# Design review: a minibinder against a YybH family protein

The target is a YybH family protein from an unclassified Bradyrhizobium.

Target sequence: MVLLPTADSETKQFFLAWLDTFAGCVREVDYASARPLFHPDVLAFGTHNDVIPGLDQWVSTQWDNVWPKTTDFRFVLDQTSVLAAADGTMATVIAPWTSTGYHPDGSAFARPGRATMVFSREGDNWLCVHSHMSLNRSVPQTSHANRPVKAW

Starting binder sequence: MVQKLLFALTASKRKAEDKGLDDKEVAELYRQGKEVIHNRENMTPEELRREIEKILKQIAKAAERVAKQ

Predicted starting complex, target first:
Amino acid sequence: MVLLPTADSETKQFFLAWLDTFAGCVREVDYASARPLFHPDVLAFGTHNDVIPGLDQWVSTQWDNVWPKTTDFRFVLDQTSVLAAADGTMATVIAPWTSTGYHPDGSAFARPGRATMVFSREGDNWLCVHSHMSLNRSVPQTSHANRPVKAW
Amino acid sequence: MVQKLLFALTASKRKAEDKGLDDKEVAELYRQGKEVIHNRENMTPEELRREIEKILKQIAKAAERVAKQ
């Protein structure tokens, strides 16, 4: 039986930092910092859509509808697993996440989910080439644009 | 190297936030760091690293001042 290809400590720490950085981009609605984390031809599953081919389309069909309408997006880092190919060319990150959504009346609801993200190495960088984000069962799909906005 | 500099900026801001600092100066320094990274085309890798390290030190100093209040 082949053992699970669990990433070494250094590689795991790299991807924990990657997830933390991406979650910060989500909370800040910072596309400019998030986009270089992804291959431009990334294939995505969102919480709303079937396969979304390419980063530009993923931004316009999902990021625009989710990021500004939710708060407190965070990966559950202590429950995150990282698998890596032995030759160092690909890795898979498996991470639960949490966030807060809003009903039309402005009341909040818990919006937890899970992510499977696949990475390809390009030089010293890792680019996400596939992202599968799904909500936990029974979580409402739609969040409304009533999130608090920082003045500064 | 660029990803690691962005990760360092993020970690620095998160470290300040974990200490209860939600400070406008830290937020501005963080944004400036991201701007430097975005406009790196005319910088050597060493120049880029030096500029980001300067900003990281400023964030740390700002966080230290707030923690002492």
């Amino acid at each position: 039986m082949v053992l699970l290809p669990t990433a070494d400590s250094e590689t795991k720490q790299f991807f924990l930092a990657w997830l933390d950085t991406f979650a910060g981009c989500v909370r800040e609605v910072d596309y400019a910092s998030a986009r270089p984390l992804f291959h431009p031809d990334v294939l995505a599953f969102g919480t709303h859509n079937d396969v979304i081919p390419g980063l530009d389309q993923w931004v316009s069909t999902q990021w625009d509808n989710v990021w500004p309408k939710t708060t407190d997006f965070r990966f559950v880092l202590d429950q995150t697993s990282v698998l890596a190919a032995a030759d160092g060319t690909m890795a898979t990150v498996i991470a639960p996440w949490t966030s807060t959504g809003y009903h039309p009346d402005g009341s909040a609801f818990a919006r937890p989910g899970r992510a499977t993200m696949v990475f390809s190495r390009e030089g010293d960088n890792w680019l996400c080439v596939h992202s599968h984000m799904s909500l936990n069962r029974s979580v409402p799909q739609t969040s409304h644009a009533n999130r608090p906005v920082k003045a500064w | 190297m660029v990803q690691k500099l962005l990760f360092a900026l993020t970690a620095s801001k998160r470290k300040a936030e974990d200490k209860g600092l939600d400070d406008k100066e830290v937020a501005e320094l963080y944004r400036q760091g991201k701007e430097v990274i975005h406009n790196r085309e005319n910088m050597t890798p060493e120049e880029l690293r030096r500029e980001i390290e300067k900003i990281l030190k400023q964030i740390a100093k700002a966080a230290e001042r707030v923690a002492k209040q």

All structures and binding outcomes here are predictions, with no measurements behind them.

## 1. K34->S

With K34->S, the binder likely ranks alongside the starting design, which remains the working design. K34, on binder helix 2, forms salt bridges with target E28 and D30, while the short, neutral serine holds no lasting contact. New contacts from binder V2 and Q3 to the target's P36 and L37 patch may offset the loss.

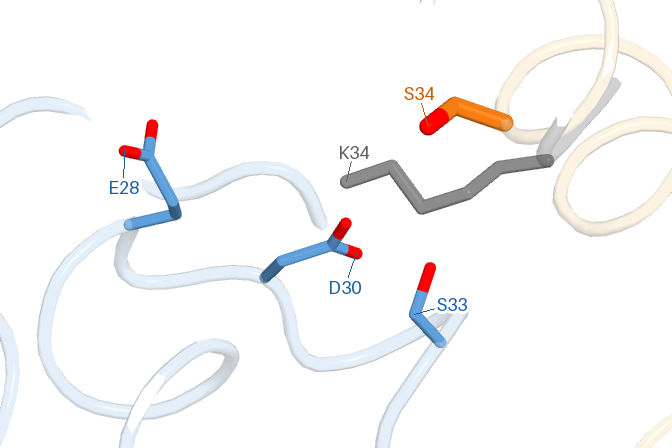
K34->S, with the old side chain in gray, the new one in orange, and target E28, D30 and S33 in blue. Only one of the repeated predictions is pictured each time, with dashes for its possible hydrogen bonds; the text goes by what most predictions agree on, which may be fewer bonds.

## 2. D22->N

The D22->N variant looks like neither a better nor a worse binder than the working design in the predictions. This binder loop position makes no stable target contact as an acid or an amide, which probably explains why removing its charge matters little.

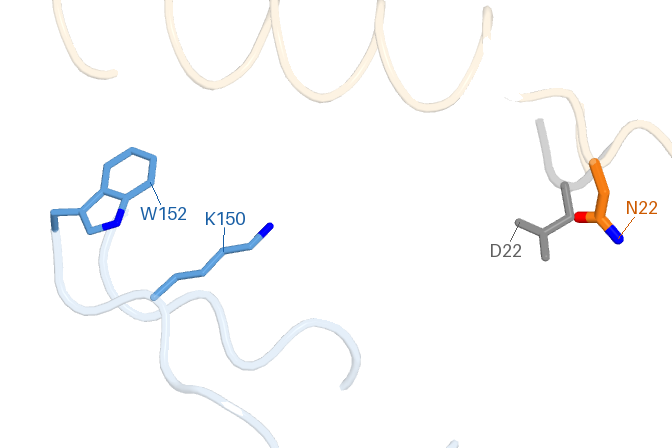
D22->N, shown with target K150 and W152.

## 3. Q3->N/L6->E

Taken as a pair, Q3->N/L6->E appears to strongly disfavor predicted binding. On binder helix 1, Q3 rests against target N125 and hydrogen bonds to the backbone of target W126, while L6 packs against target T21. The variant cannot be placed reliably on the target. Asparagine may be too short for the hydrogen bond, and glutamate puts a charge where a nonpolar side chain sat, so either edit could be responsible.

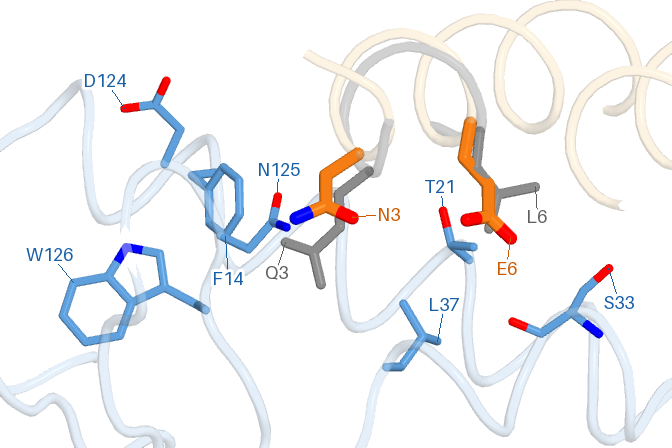
Q3->N/L6->E laid onto the working design's pose, with target residues including T21, N125 and W126.

## 4. L6->D

With L6->D, the binder likely ranks far below the working design. The leucine that lies against target T21 is gone, and no dependable binding mode emerges. Aspartate is short and costly to pull out of water, so it is probably a poor substitute for that nonpolar surface.

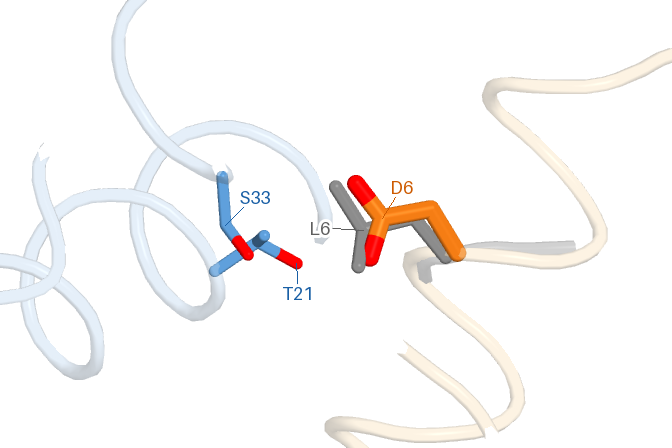
L6->D laid onto the working design's pose, with target T21 and S33.

## 5. D23->E/K24->R

The D23->E/K24->R variant looks level with the working design in predicted binding. Binder position 23 is in a loop and position 24 is on helix 2, and neither engages the target steadily before or after. Both edits also preserve charge, so the target probably sees little difference.

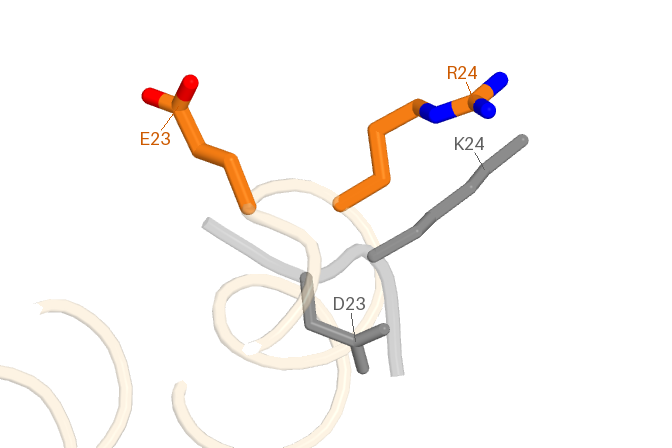
D23->E/K24->R, with the old binder laid onto the new pose and no target residue near enough to draw.

## 6. R14->Q

Taken on its own, R14->Q is predicted to be binding-neutral and is not kept. R14, on binder helix 1, lies against target D20 and forms a salt bridge with it, whereas glutamine makes no persistent contact. The bridge seems dispensable, perhaps because water competes well for both charges.

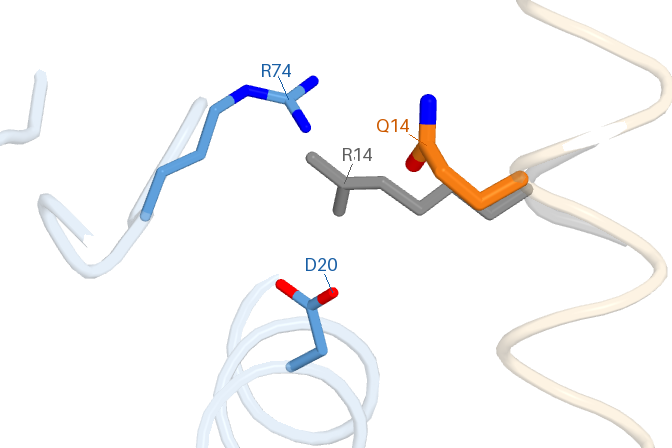
R14->Q, shown with target D20 and R74.

## 7. L6->R

With L6->R, the binder likely falls far below the working design. Leucine's packing against target T21 gives way to a complex with no well-defined arrangement. Since a long positive side chain fares as poorly as a short negative one, binder position 6 probably needs nonpolar character.

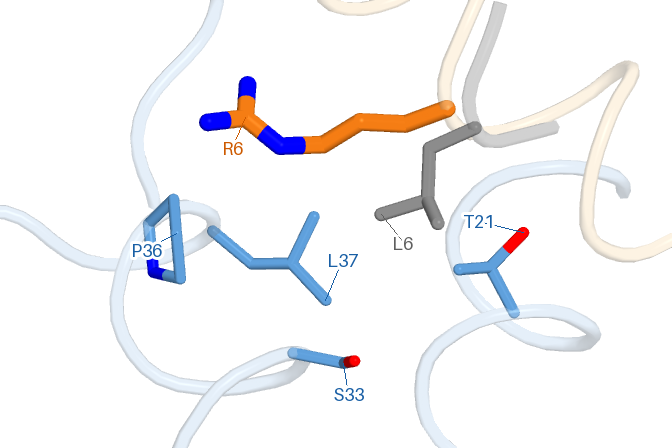
L6->R, shown with target T21, S33, P36 and L37.

## 8. Q3->E

The Q3->E variant looks like a much worse binder than the working design in the predictions, and its position on the target is uncertain. Glutamate has nearly the shape of glutamine, but it is charged and lacks the amide's hydrogen bond donor. That suggests binder Q3 needs its neutral amide to engage the backbone of target W126.

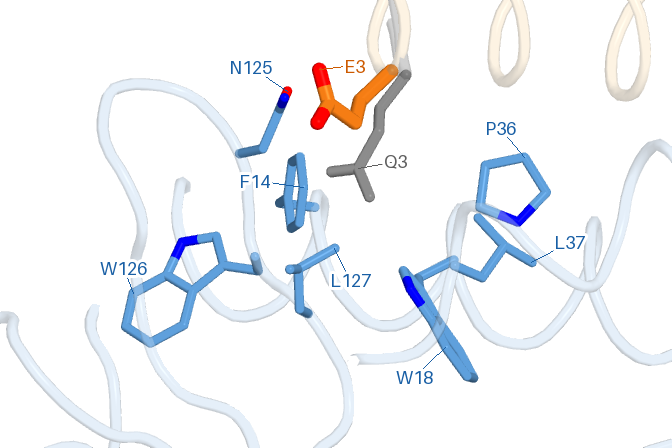
Q3->E laid onto the working design's pose, with target residues including P36, L37, N125 and W126.

## 9. K34->W

By itself, K34->W appears to weigh heavily against predicted binding. Tryptophan cannot replace the lysine's salt bridges to target E28 and D30, and the variant finds no convincing placement. Serine also gives up those bridges yet is tolerated, so the bulky ring is the likelier problem.

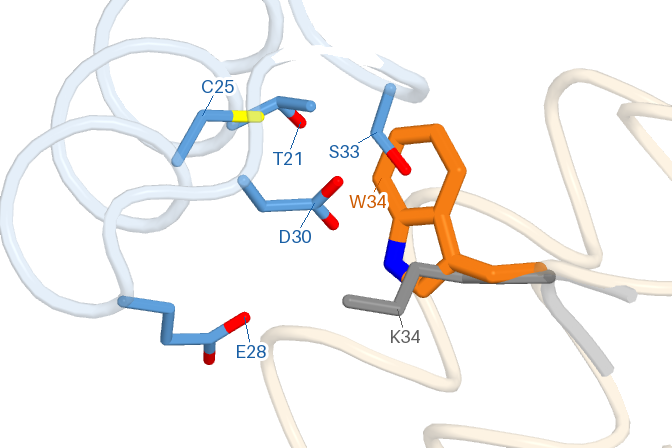
K34->W laid onto the working design's pose, with target T21, C25, E28, D30 and S33.

## 10. F7->Y

With F7->Y, the binder likely ranks far above the working design, and the edit is carried forward. F7, on binder helix 1, sits against target F14, A17, W18 and T21, a largely nonpolar patch suited to an aromatic ring. Tyrosine keeps all of these contacts except A17.

Elsewhere, binder Q3 gains a hydrogen bond to the backbone of target P36, binder L6 meets target S33, and binder Y30 hydrogen bonds to target E28. The new hydroxyl has no evident partner, so the gain may come from a shift in how the whole binder sits.

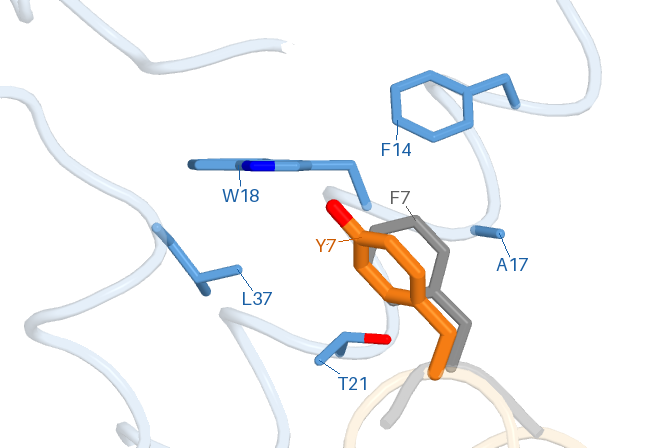
F7->Y, shown with target F14, A17, W18, T21 and L37.

## 11. Y7->V

The Y7->V variant looks like a far weaker binder than the working design, as modelled. Valine touches target F14, A17 and W18 but loses T21, and binder K13 and Y30 both let go of target E28. A small, branched side chain probably cannot span the patch, and the effect seems to spread to both helices.

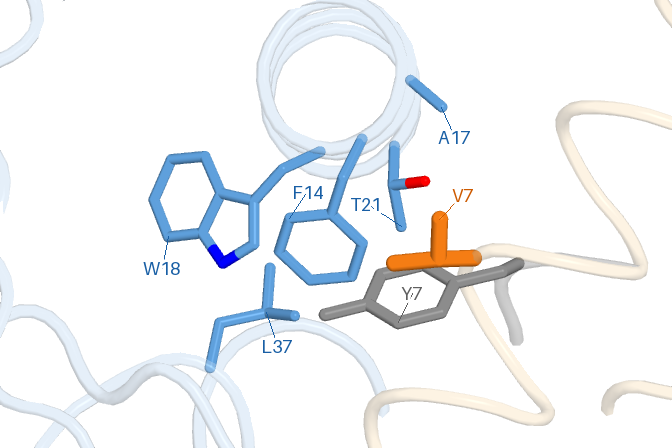
Y7->V, shown with target F14, A17, W18, T21 and L37.

## 12. Y7->F/I37->A

Taken together, the edits Y7->F/I37->A appear to favor binding in the predictions, and this variant becomes the working design. Phenylalanine regains target A17 while keeping F14, W18 and T21. On binder helix 2, I37 presses against target S33, which alanine only grazes.

With F7 restored, the binder differs from the start only by I37->A, which points to that edit as the source of its advantage over the start. A smaller side chain may let the helices settle more comfortably, though the reduced contact does not itself explain the gain. Y7 combined with A37 is untested.

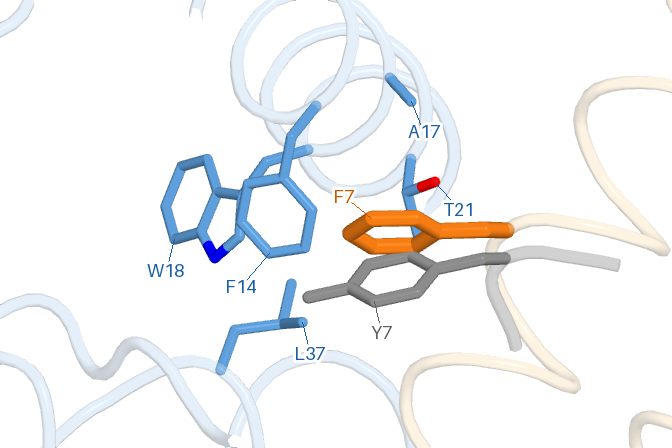
The Y7->F edit, shown with target F14, A17, W18, T21 and L37.

## 13. K34->R

With K34->R, the binder likely drops far below the working design. Binder K34 now lies against target S33 as well as bridging to E28 and D30, while the arginine variant has no trustworthy bound arrangement. Positive charge is evidently not enough. As with tryptophan, the larger end group may not fit a space that accepts lysine or serine.

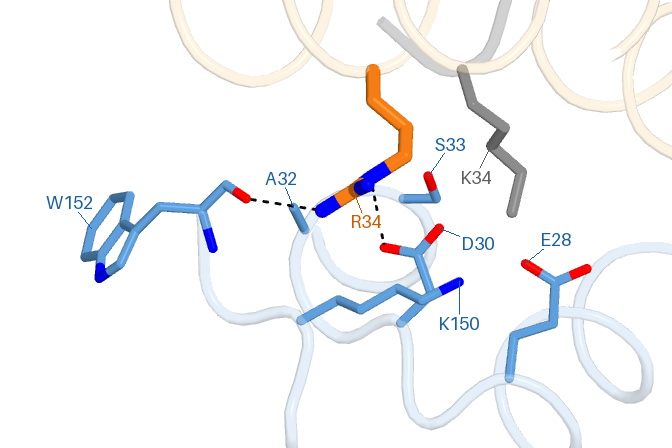
K34->R, shown with target E28, D30, A32, S33, K150 and W152.

## 14. F7->V

The F7->V variant looks much worse than the working design in predicted binding. Valine again keeps target F14, A17 and W18 and misses T21, and target E28 loses both its salt bridge with binder K13 and its packing with binder Y30. Seeing this in a second background strengthens the inference that a ring at position 7 seats the rest of the binder.

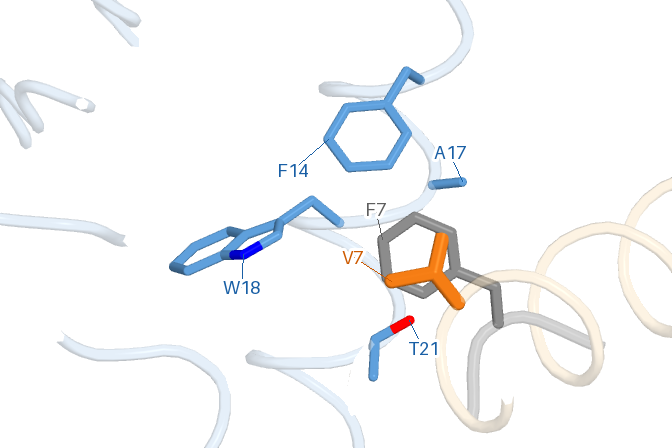
F7->V, shown with target F14, A17, W18 and T21.

## 15. T10->N/R14->M

As a pair, T10->N/R14->M is predicted to be binding-neutral, and neither edit is kept. T10, on binder helix 1, contacts target D20 and T21 and hydrogen bonds to the latter. Asparagine stays against T21 but bonds to D20 instead. Methionine at binder position 14 gives up the salt bridge and only brushes target D20, R27 and R74. The new hydrogen bond might compensate, although R14->Q already suggests that the bridge is optional.

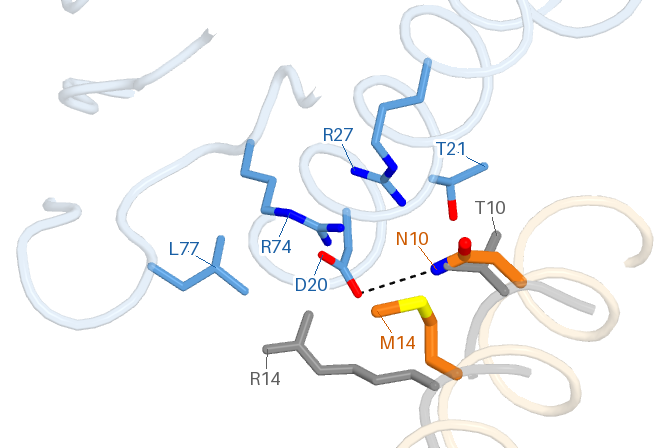
T10->N/R14->M, shown with target D20, T21, R27, R74 and L77.

## 16. E35->K

With E35->K, the binder likely ranks above the working design, and the edit is carried forward. E35, on binder helix 2, has no lasting target contact, whereas lysine lies against W152, the target's C-terminal residue. Binder Y30, R31 and K34 also gain contact with that tryptophan. Lysine's long aliphatic chain and positive tip suit an electron-rich indole ring, and may help draw it against the helix.

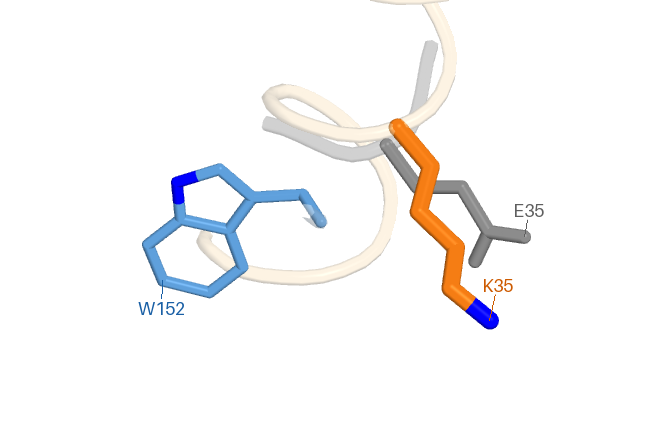
E35->K, shown with target W152.

## 17. Q3->R

The Q3->R variant looks like a far poorer binder than the working design in the predictions. Binder Q3 now hydrogen bonds to the backbone of target P36 and W126 and rests on target L37, but with arginine the binding mode is unresolved. Arginine can donate hydrogen bonds, so its length or charge is the more probable obstacle.

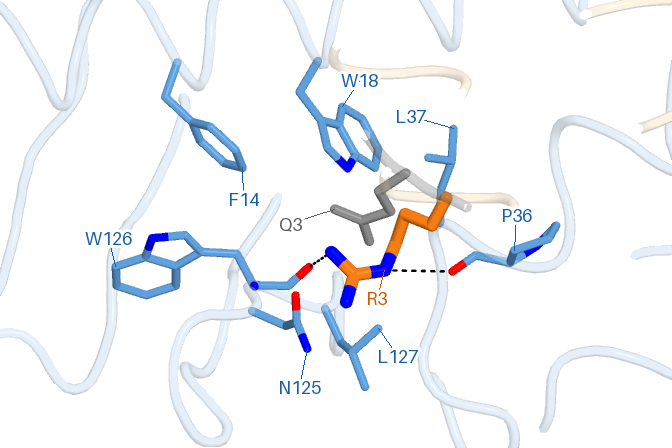
Q3->R, shown with target residues including P36, L37, N125 and W126.

## 18. R14->H

Taken on its own, R14->H appears to disfavor predicted binding and is not kept. Histidine trades the salt bridge with target D20 for a hydrogen bond and packing, and binder Y30 loses contact with target W152. Glutamine and methionine are tolerated here in earlier backgrounds, so lost charge alone is an unlikely cause. The ring's close contact with D20 may instead shift the binder.

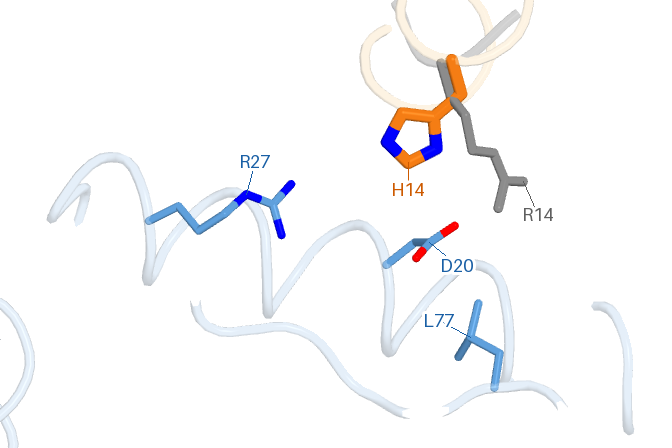
R14->H, shown with target D20, R27 and L77.

## The final design and what the target wants

The best design is variant 16, which carries E35->K/I37->A relative to the start and is predicted to bind far better, with a confidently modelled interface.

Final binder sequence: MVQKLLFALTASKRKAEDKGLDDKEVAELYRQGKKVAHNRENMTPEELRREIEKILKQIAKAAERVAKQ

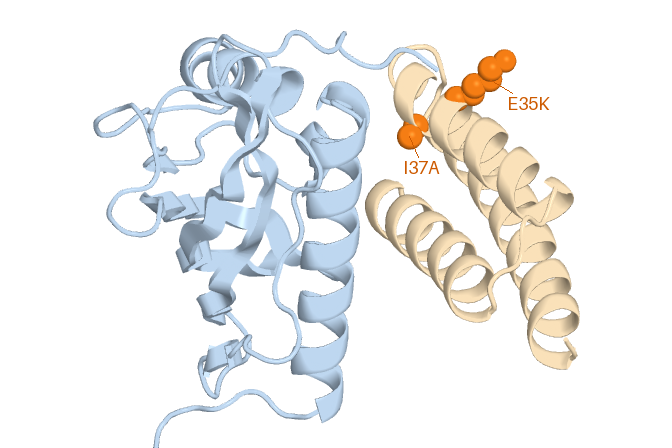
The whole final complex, with the target in pale blue, the binder in pale orange and the side chains that differ from the start as orange spheres.

On binder helix 1, the predictions favor glutamine at position 3 to reach the backbone of target P36 and W126, leucine at 6 near target T21 and S33, and phenylalanine or tyrosine at 7 to span target F14, W18 and T21. Binder positions 10 and 14, near target D20, are more tolerant. Binder K13 and Y30 hold target E28, though neither is tested by an edit.

On helix 2, the predictions favor alanine at 37 and lysine at 35, where it joins its neighbors against target W152. Lysine at 34 suits target E28 and D30, although serine does as well in the starting background.

The predictions argue against charged residues at binder positions 3 and 6, valine at 7, histidine at 14, and bulky arginine or tryptophan at 34.